Q: What chemical problem does this site pose for a binder?

A: The target, a PBP domain-containing protein from the Bacteroidota/Chlorobiota group, presents short strands and loops that mix small hydrophobic side chains with charged ones. A binder has to cover the greasy parts while giving partners to any polar groups it buries. All structures and effects on binding here are a model's predictions, presumably sensible guesses, and none is measured.

Q: The binder is a nanobody, and numbering is sequential along each chain.

Target: MNKLYSIIILLLISFATEVSAQSYQVIVNESNSTAEISKGDLSDIFLKKKTKWDYGSAITPVDLNARSGVREAFSKDIHGRGIGAIRSYWQQAAFSGAGTAPLERSGDAEVIDFVKSNPGAVGYISADTDAAGVKVLSIN

Starting nanobody: QVQLQESGGGLVQAGGSLRLSCAASGSTVSINIMTWYRQAPGKQREWVATMMKNGKTNYASSVEGRFTLSRDNAKNTVYLQMNSLKPEDTAVYYCNLSRKGKQYWGQGTQVTVSS

Computed backbone of the complex, before any changes:
Amino acid sequence: MNKLYSIIILLLISFATEVSAQSYQVIVNESNSTAEISKGDLSDIFLKKKTKWDYGSAITPVDLNARSGVREAFSKDIHGRGIGAIRSYWQQAAFSGAGTAPLERSGDAEVIDFVKSNPGAVGYISADTDAAGVKVLSIN
Amino acid sequence: QVQLQESGGGLVQAGGSLRLSCAASGSTVSINIMTWYRQAPGKQREWVATMMKNGKTNYASSVEGRFTLSRDNAKNTVYLQMNSLKPEDTAVYYCNLSRKGKQYWGQGTQVTVSS
Repeated sequence: MNKLYSIIILLLISFATEVSAQSYQVIVNESNSTAEISKGDLSDIFLKKKTKWDYGSAITPVDLNARSGVREAFSKDIHGRGIGAIRSYWQQAAFSGAGTAPLERSGDAEVIDFVKSNPGAVGYISADTDAAGVKVLSIN
Repeated sequence: QVQLQESGGGLVQAGGSLRLSCAASGSTVSINIMTWYRQAPGKQREWVATMMKNGKTNYASSVEGRFTLSRDNAKNTVYLQMNSLKPEDTAVYYCNLSRKGKQYWGQGTQVTVSS
């Protein structure tokens, strides 16, 4: 009886893989020629493991601040981990001299302003925020 | 083999309108990312507008409110309605189809806006 309910729950979870729209959208400068990006590449970008766009220009990732629910959603979806684990990653990187965390901005408007002004920038904002003046990337 | 053919360009007075068409073959516009770019002589190619797989549209700041994307799935065609045209909109307009990270380009259509 209990094993049957567990199998049904697992099957329902499997079928929900494409149920909801993401709570965030990824934005880049209008001059960026990228059309699509994978979750893996996004994770590598924000962990500074990927530092150049395919067209050769430097990537400038920008995070929302740690209190942002949008940042928590992005971190869980893209990195597979919450903000706390990402903070620990950067604490270790800073201690060992391997690198420093991305710049932070306090809200969607500030992320948009940064991305508008910086050709190599990439950030994320609430899916509900109007992305006027920046280019939205599709996540594949 | 994916092929894109732009049409609908031409000469128009400032304040006028044109509708560009991008007809696709070898792939379906409704399941791909469809993008318009433009390039004026001596300038870098610039992004104009994107229609995403889910149908959402996103416009460059220079064209927001004046240009509108649409598609006709039966004709496998994407349209760019361009209103309130300015001399600064003069360029060759290119259609782009992106599928699974691979991009396909049309040969372009000339738009000339005279003052």

How do they meet?

A: In the nanobody's CDR2, Asn58 hydrogen-bonds to the backbone of target Val134 and Val136, and both it and Met52 rest against Val136. Ile33 in CDR1 lies against target Glu36 and Ser138. From the framework, Trp47 covers target Glu30 and Lys135, and Ser61 hydrogen-bonds to Glu30.

Q: What does p.Lys100Ser do in the nanobody's CDR3?

A: It scores about level with the starting design, which remains the current lead. Lysine and serine both only graze target Glu36, so the positive charge seems to contribute little. Binder Trp47 picks up a contact with target Val134, to no evident benefit.

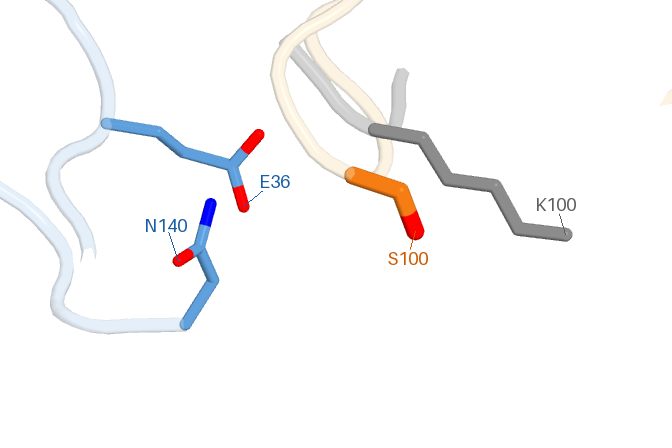
p.Lys100Ser near target Glu36 and Asn140, with the old side chain gray, the new one orange and target residues blue. Dashes in these pictures mark polar contacts in a single prediction; the text counts only contacts that most of the models share.

Q: And p.Ser98Trp, in the same loop?

A: This is predicted to impair binding severely. Ser98 just brushes target Ala35 and Glu36, and with tryptophan the model cannot place the nanobody reliably. There may be no room for an indole ring.

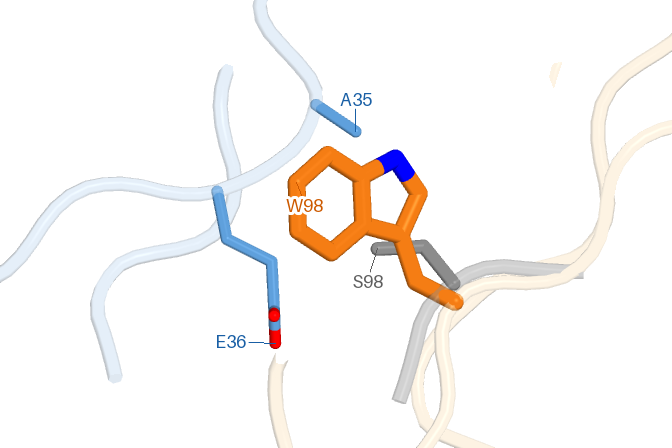
p.Ser98Trp laid onto the earlier pose, with target Ala35 and Glu36.

Q: How does p.Ile33Arg fare in CDR1?

A: It scores far below the current lead. Isoleucine sits against target Glu36 and Ser138, whereas arginine yields no dependable complex. A nearby glutamate might seem to invite a positive charge, but the long side chain probably fits poorly.

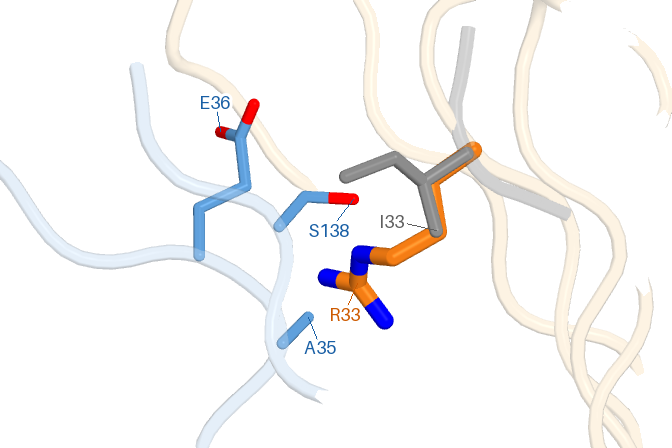
p.Ile33Arg laid onto the earlier pose, with target Ala35, Glu36 and Ser138.

Q: What about p.Asn54Ser + p.Ser98Gln?

A: By the model, this candidate is much less likely to bind. Asn54 in CDR2 has no lasting target contact, Ser98 skims target Ala35 and Glu36, and the new arrangement is uncertain. Enlarging residue 98 again is a plausible cause, though the two changes cannot be separated.

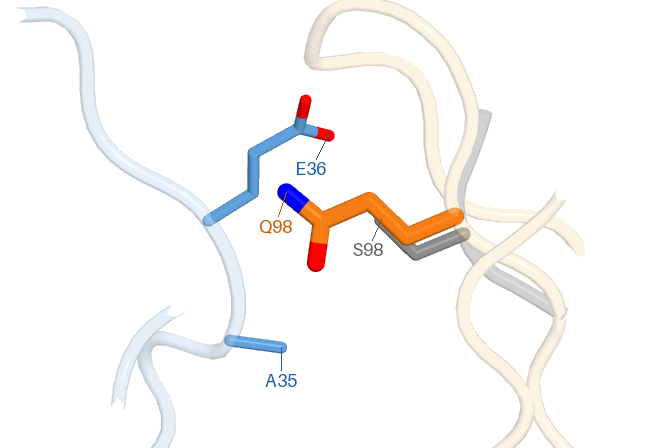
The p.Ser98Gln change beside target Ala35 and Glu36.

Q: What comes of p.Arg99Tyr in CDR3?

A: Predicted binding is essentially unchanged, and the current lead stays. Arginine hardly reaches target Glu36 and tyrosine makes no consistent contact, so little seems to be lost.

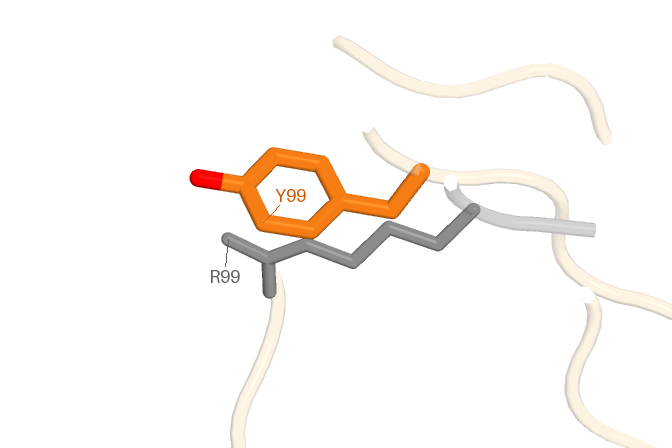
p.Arg99Tyr, with no target residue close enough to draw.

Q: And p.Asn58Arg in CDR2?

A: The model predicts a large loss of binding. Asparagine's short amide can both donate and accept hydrogen bonds, which suits the backbone of target Val134 and Val136. Arginine is longer and its guanidinium only donates, which may be why no convincing pose emerges.

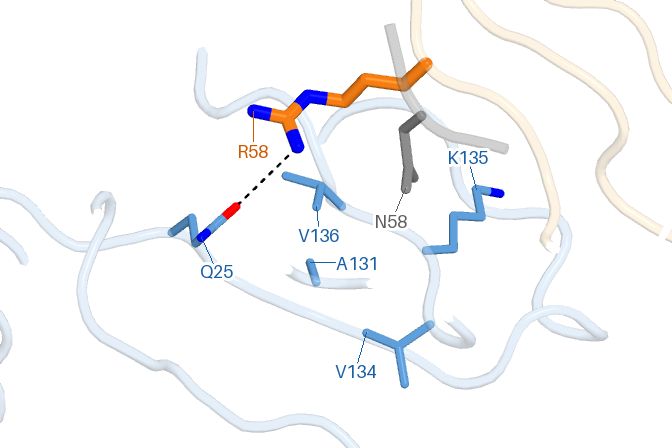
p.Asn58Arg with target Gln25, Ala131, Val134, Lys135 and Val136.

Q: What happens with p.Met52Leu + p.Arg99Lys?

A: The pair is predicted to improve binding, and this candidate becomes the current lead. Leu52 rests on target Val136 as methionine did, and Lys99 grazes target Glu36 as arginine did. The less flexible leucine might suit the valine, but these contacts do not explain the gain, and neither change can take sole credit.

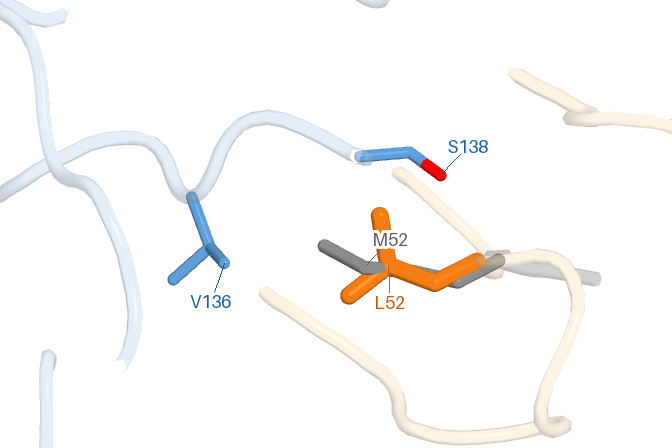
The p.Met52Leu change beside target Val136 and Ser138.

Q: Building on that, what does p.Lys100Arg do?

A: It makes no clear difference to the prediction and is not kept. In the current lead, residue 100 hydrogen-bonds to target Glu36 through its own backbone, and arginine does likewise. As with serine earlier, the side chain appears to matter little.

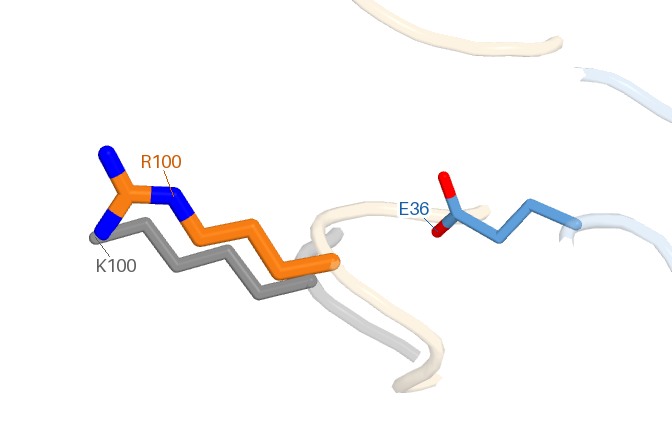
p.Lys100Arg beside target Glu36.

Q: What about its neighbour, with p.Gly101Thr?

A: This candidate scores below the current lead. Glycine's backbone hydrogen-bonds to target Glu36, while threonine holds no stable contact, and the bond from binder Ser98 to Glu36 also disappears. Threonine branches close to the backbone and may disfavor the loop shape these bonds need.

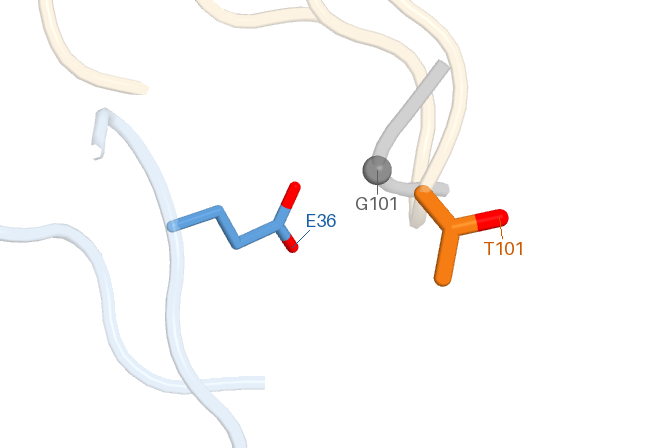
p.Gly101Thr near target Glu36.

Q: How does p.Lys56Arg + p.Asn58Lys do in CDR2?

A: Together they are predicted to impair binding greatly. In the current lead, Lys56 hydrogen-bonds to target Gln25 and the backbone of Ala127, while Asn58 bonds to the target backbone and lies against Lys135 and Val136. The double change leaves no trustworthy pose. Losing the asparagine could be enough, judging by p.Asn58Arg, but the effect of Arg56 alone is unknown.

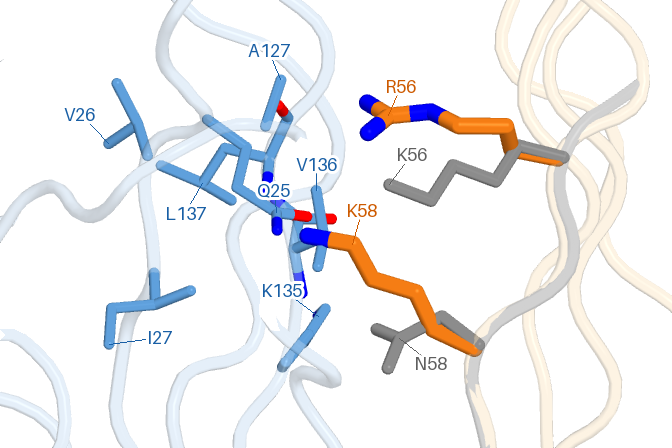
p.Lys56Arg + p.Asn58Lys laid onto the earlier pose, with target residues including Gln25, Ala127, Lys135 and Val136.

Q: And p.Gly101Tyr?

A: By the model it is more likely to bind, and it takes over as the current lead. Tyrosine keeps glycine's backbone bond to target Glu36, lies against Glu36, Ile37 and Asn140, and hydrogen-bonds to Asn140. Elsewhere, binder Ile33 meets target Ala35, and binder Tyr37 and Lys53 bond to target Lys135 and Asn140, respectively. Threonine's problem was therefore probably shape more than size: tyrosine branches farther out and offers a broad ring with a polar tip.

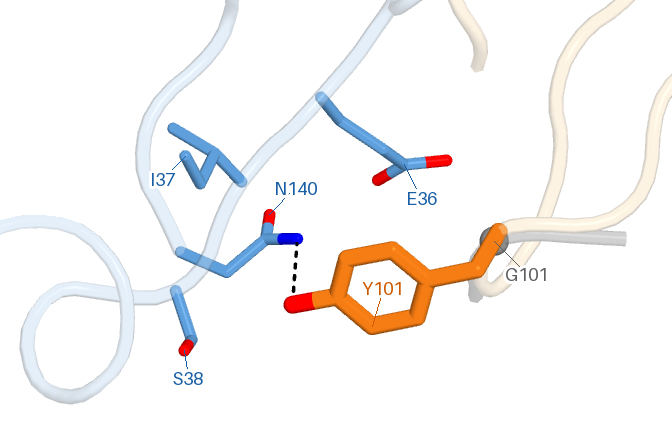
p.Gly101Tyr with target Glu36, Ile37, Ser38 and Asn140.

Q: What does p.Tyr59Val do in CDR2?

A: It is predicted to impair binding. Tyr59 makes a backbone-to-backbone hydrogen bond with target Gly133, and valine loses steady contact. Bonds from binder Tyr37 to target Lys135 and from binder Asn58 to the backbone of target Ala131 vanish too. The ring may help hold this stretch of the nanobody in position.

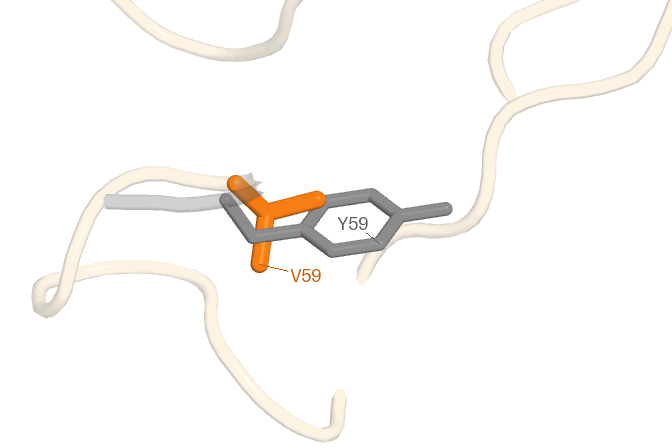
p.Tyr59Val, with no target residue near enough to show.

Q: Back in CDR1, what about p.Ile33Val?

A: It scores above the current lead and replaces it. Isoleucine presses on target Ala35, Glu36 and Ser138, while valine, one carbon smaller, only brushes them. CDR3 gains contacts, however: Ser98 now sits against target Glu36, and the backbones of Lys99 and Lys100 hydrogen-bond to it. Trimming residue 33 may let that loop settle around the glutamate, which would also fit the result with arginine.

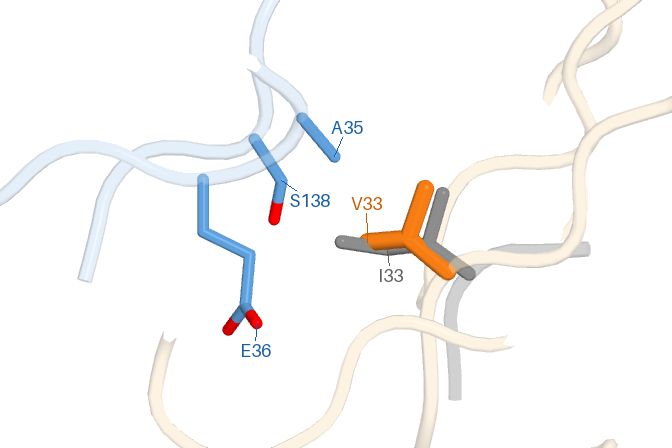
p.Ile33Val with target Ala35, Glu36 and Ser138.

Q: How does p.Ser98His fare?

A: The candidate is far less likely to bind, by the model. Histidine lies against target Ala35 and Glu36 but lacks serine's hydrogen bond to Glu36. Binder Tyr37, Tyr59 and Lys99 also lose their bonds to target Lys135, Gly133 and Glu36, respectively. As with the other larger residues here, crowding is a likely cause.

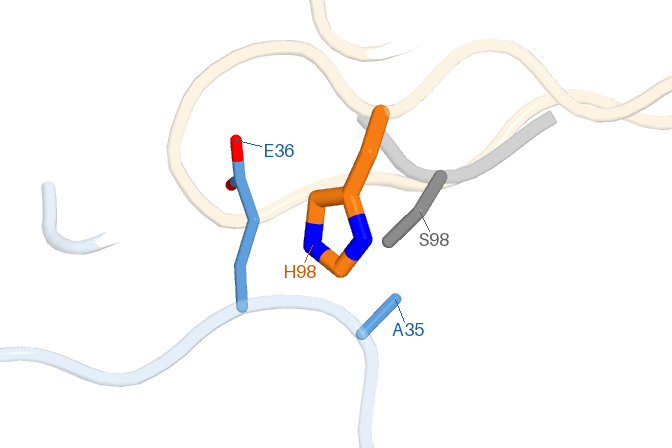
p.Ser98His beside target Ala35 and Glu36.

Q: And p.Asn58Phe?

A: Predicted binding falls sharply. Asn58 by now hydrogen-bonds to the backbone of target Ala131, Val134 and Val136. A phenyl ring cannot make those bonds, and the model finds no settled complex. Since arginine also fares poorly, the need seems to be for a short amide, not just something polar.

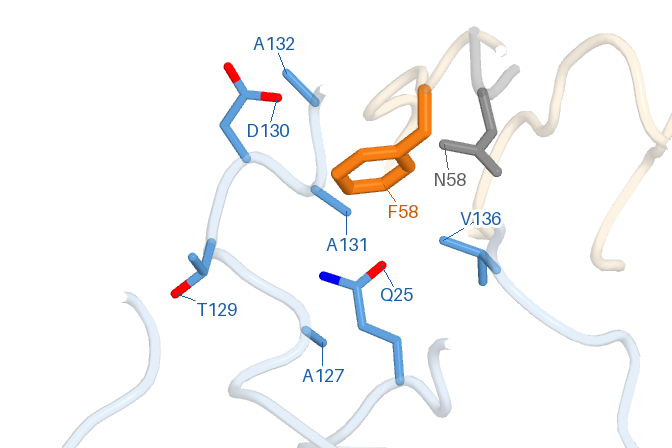
p.Asn58Phe with target residues including Gln25, Ala127, Ala131 and Val136.

Q: Which design is best overall?

A: The one carrying p.Ile33Val + p.Met52Leu + p.Arg99Lys + p.Gly101Tyr. It scores far above the starting nanobody, and its interface is predicted with confidence.

Final nanobody: QVQLQESGGGLVQAGGSLRLSCAASGSTVSINVMTWYRQAPGKQREWVATMLKNGKTNYASSVEGRFTLSRDNAKNTVYLQMNSLKPEDTAVYYCNLSKKYKQYWGQGTQVTVSS

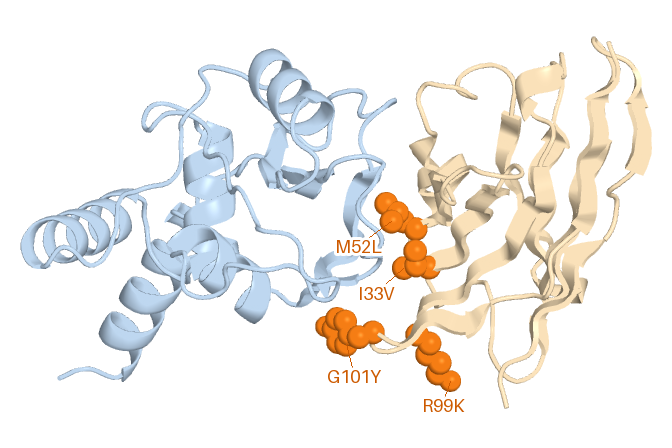
The whole final complex, with the target pale blue, the binder pale orange and side chains that differ from the start as orange spheres.

Q: So what does this target want from a binder?

A: The predictions favor two anchors. One meets the target backbone from Ala131 to Val136, using a short amide at binder position 58 and the backbone of Tyr59. Around it, binder Leu52 and Trp47 cover target valines, while Tyr37, Lys56 and Ser61 hydrogen-bond to target Lys135, Gln25 and Glu30, respectively.

The other surrounds target Glu36 with binder Ser98, the backbone of residues 99 to 101 and a salt bridge from Lys53. Here the predictions favor a small hydroxyl side chain at 98, a compact hydrophobic one at 33, and tyrosine at 101 to reach target Ile37 and Asn140. The side chains at 99 and 100 appear more forgiving.

The model argues against bulk at 98, arginine at 33, long or aromatic replacements for Asn58, valine at 59 and threonine at 101.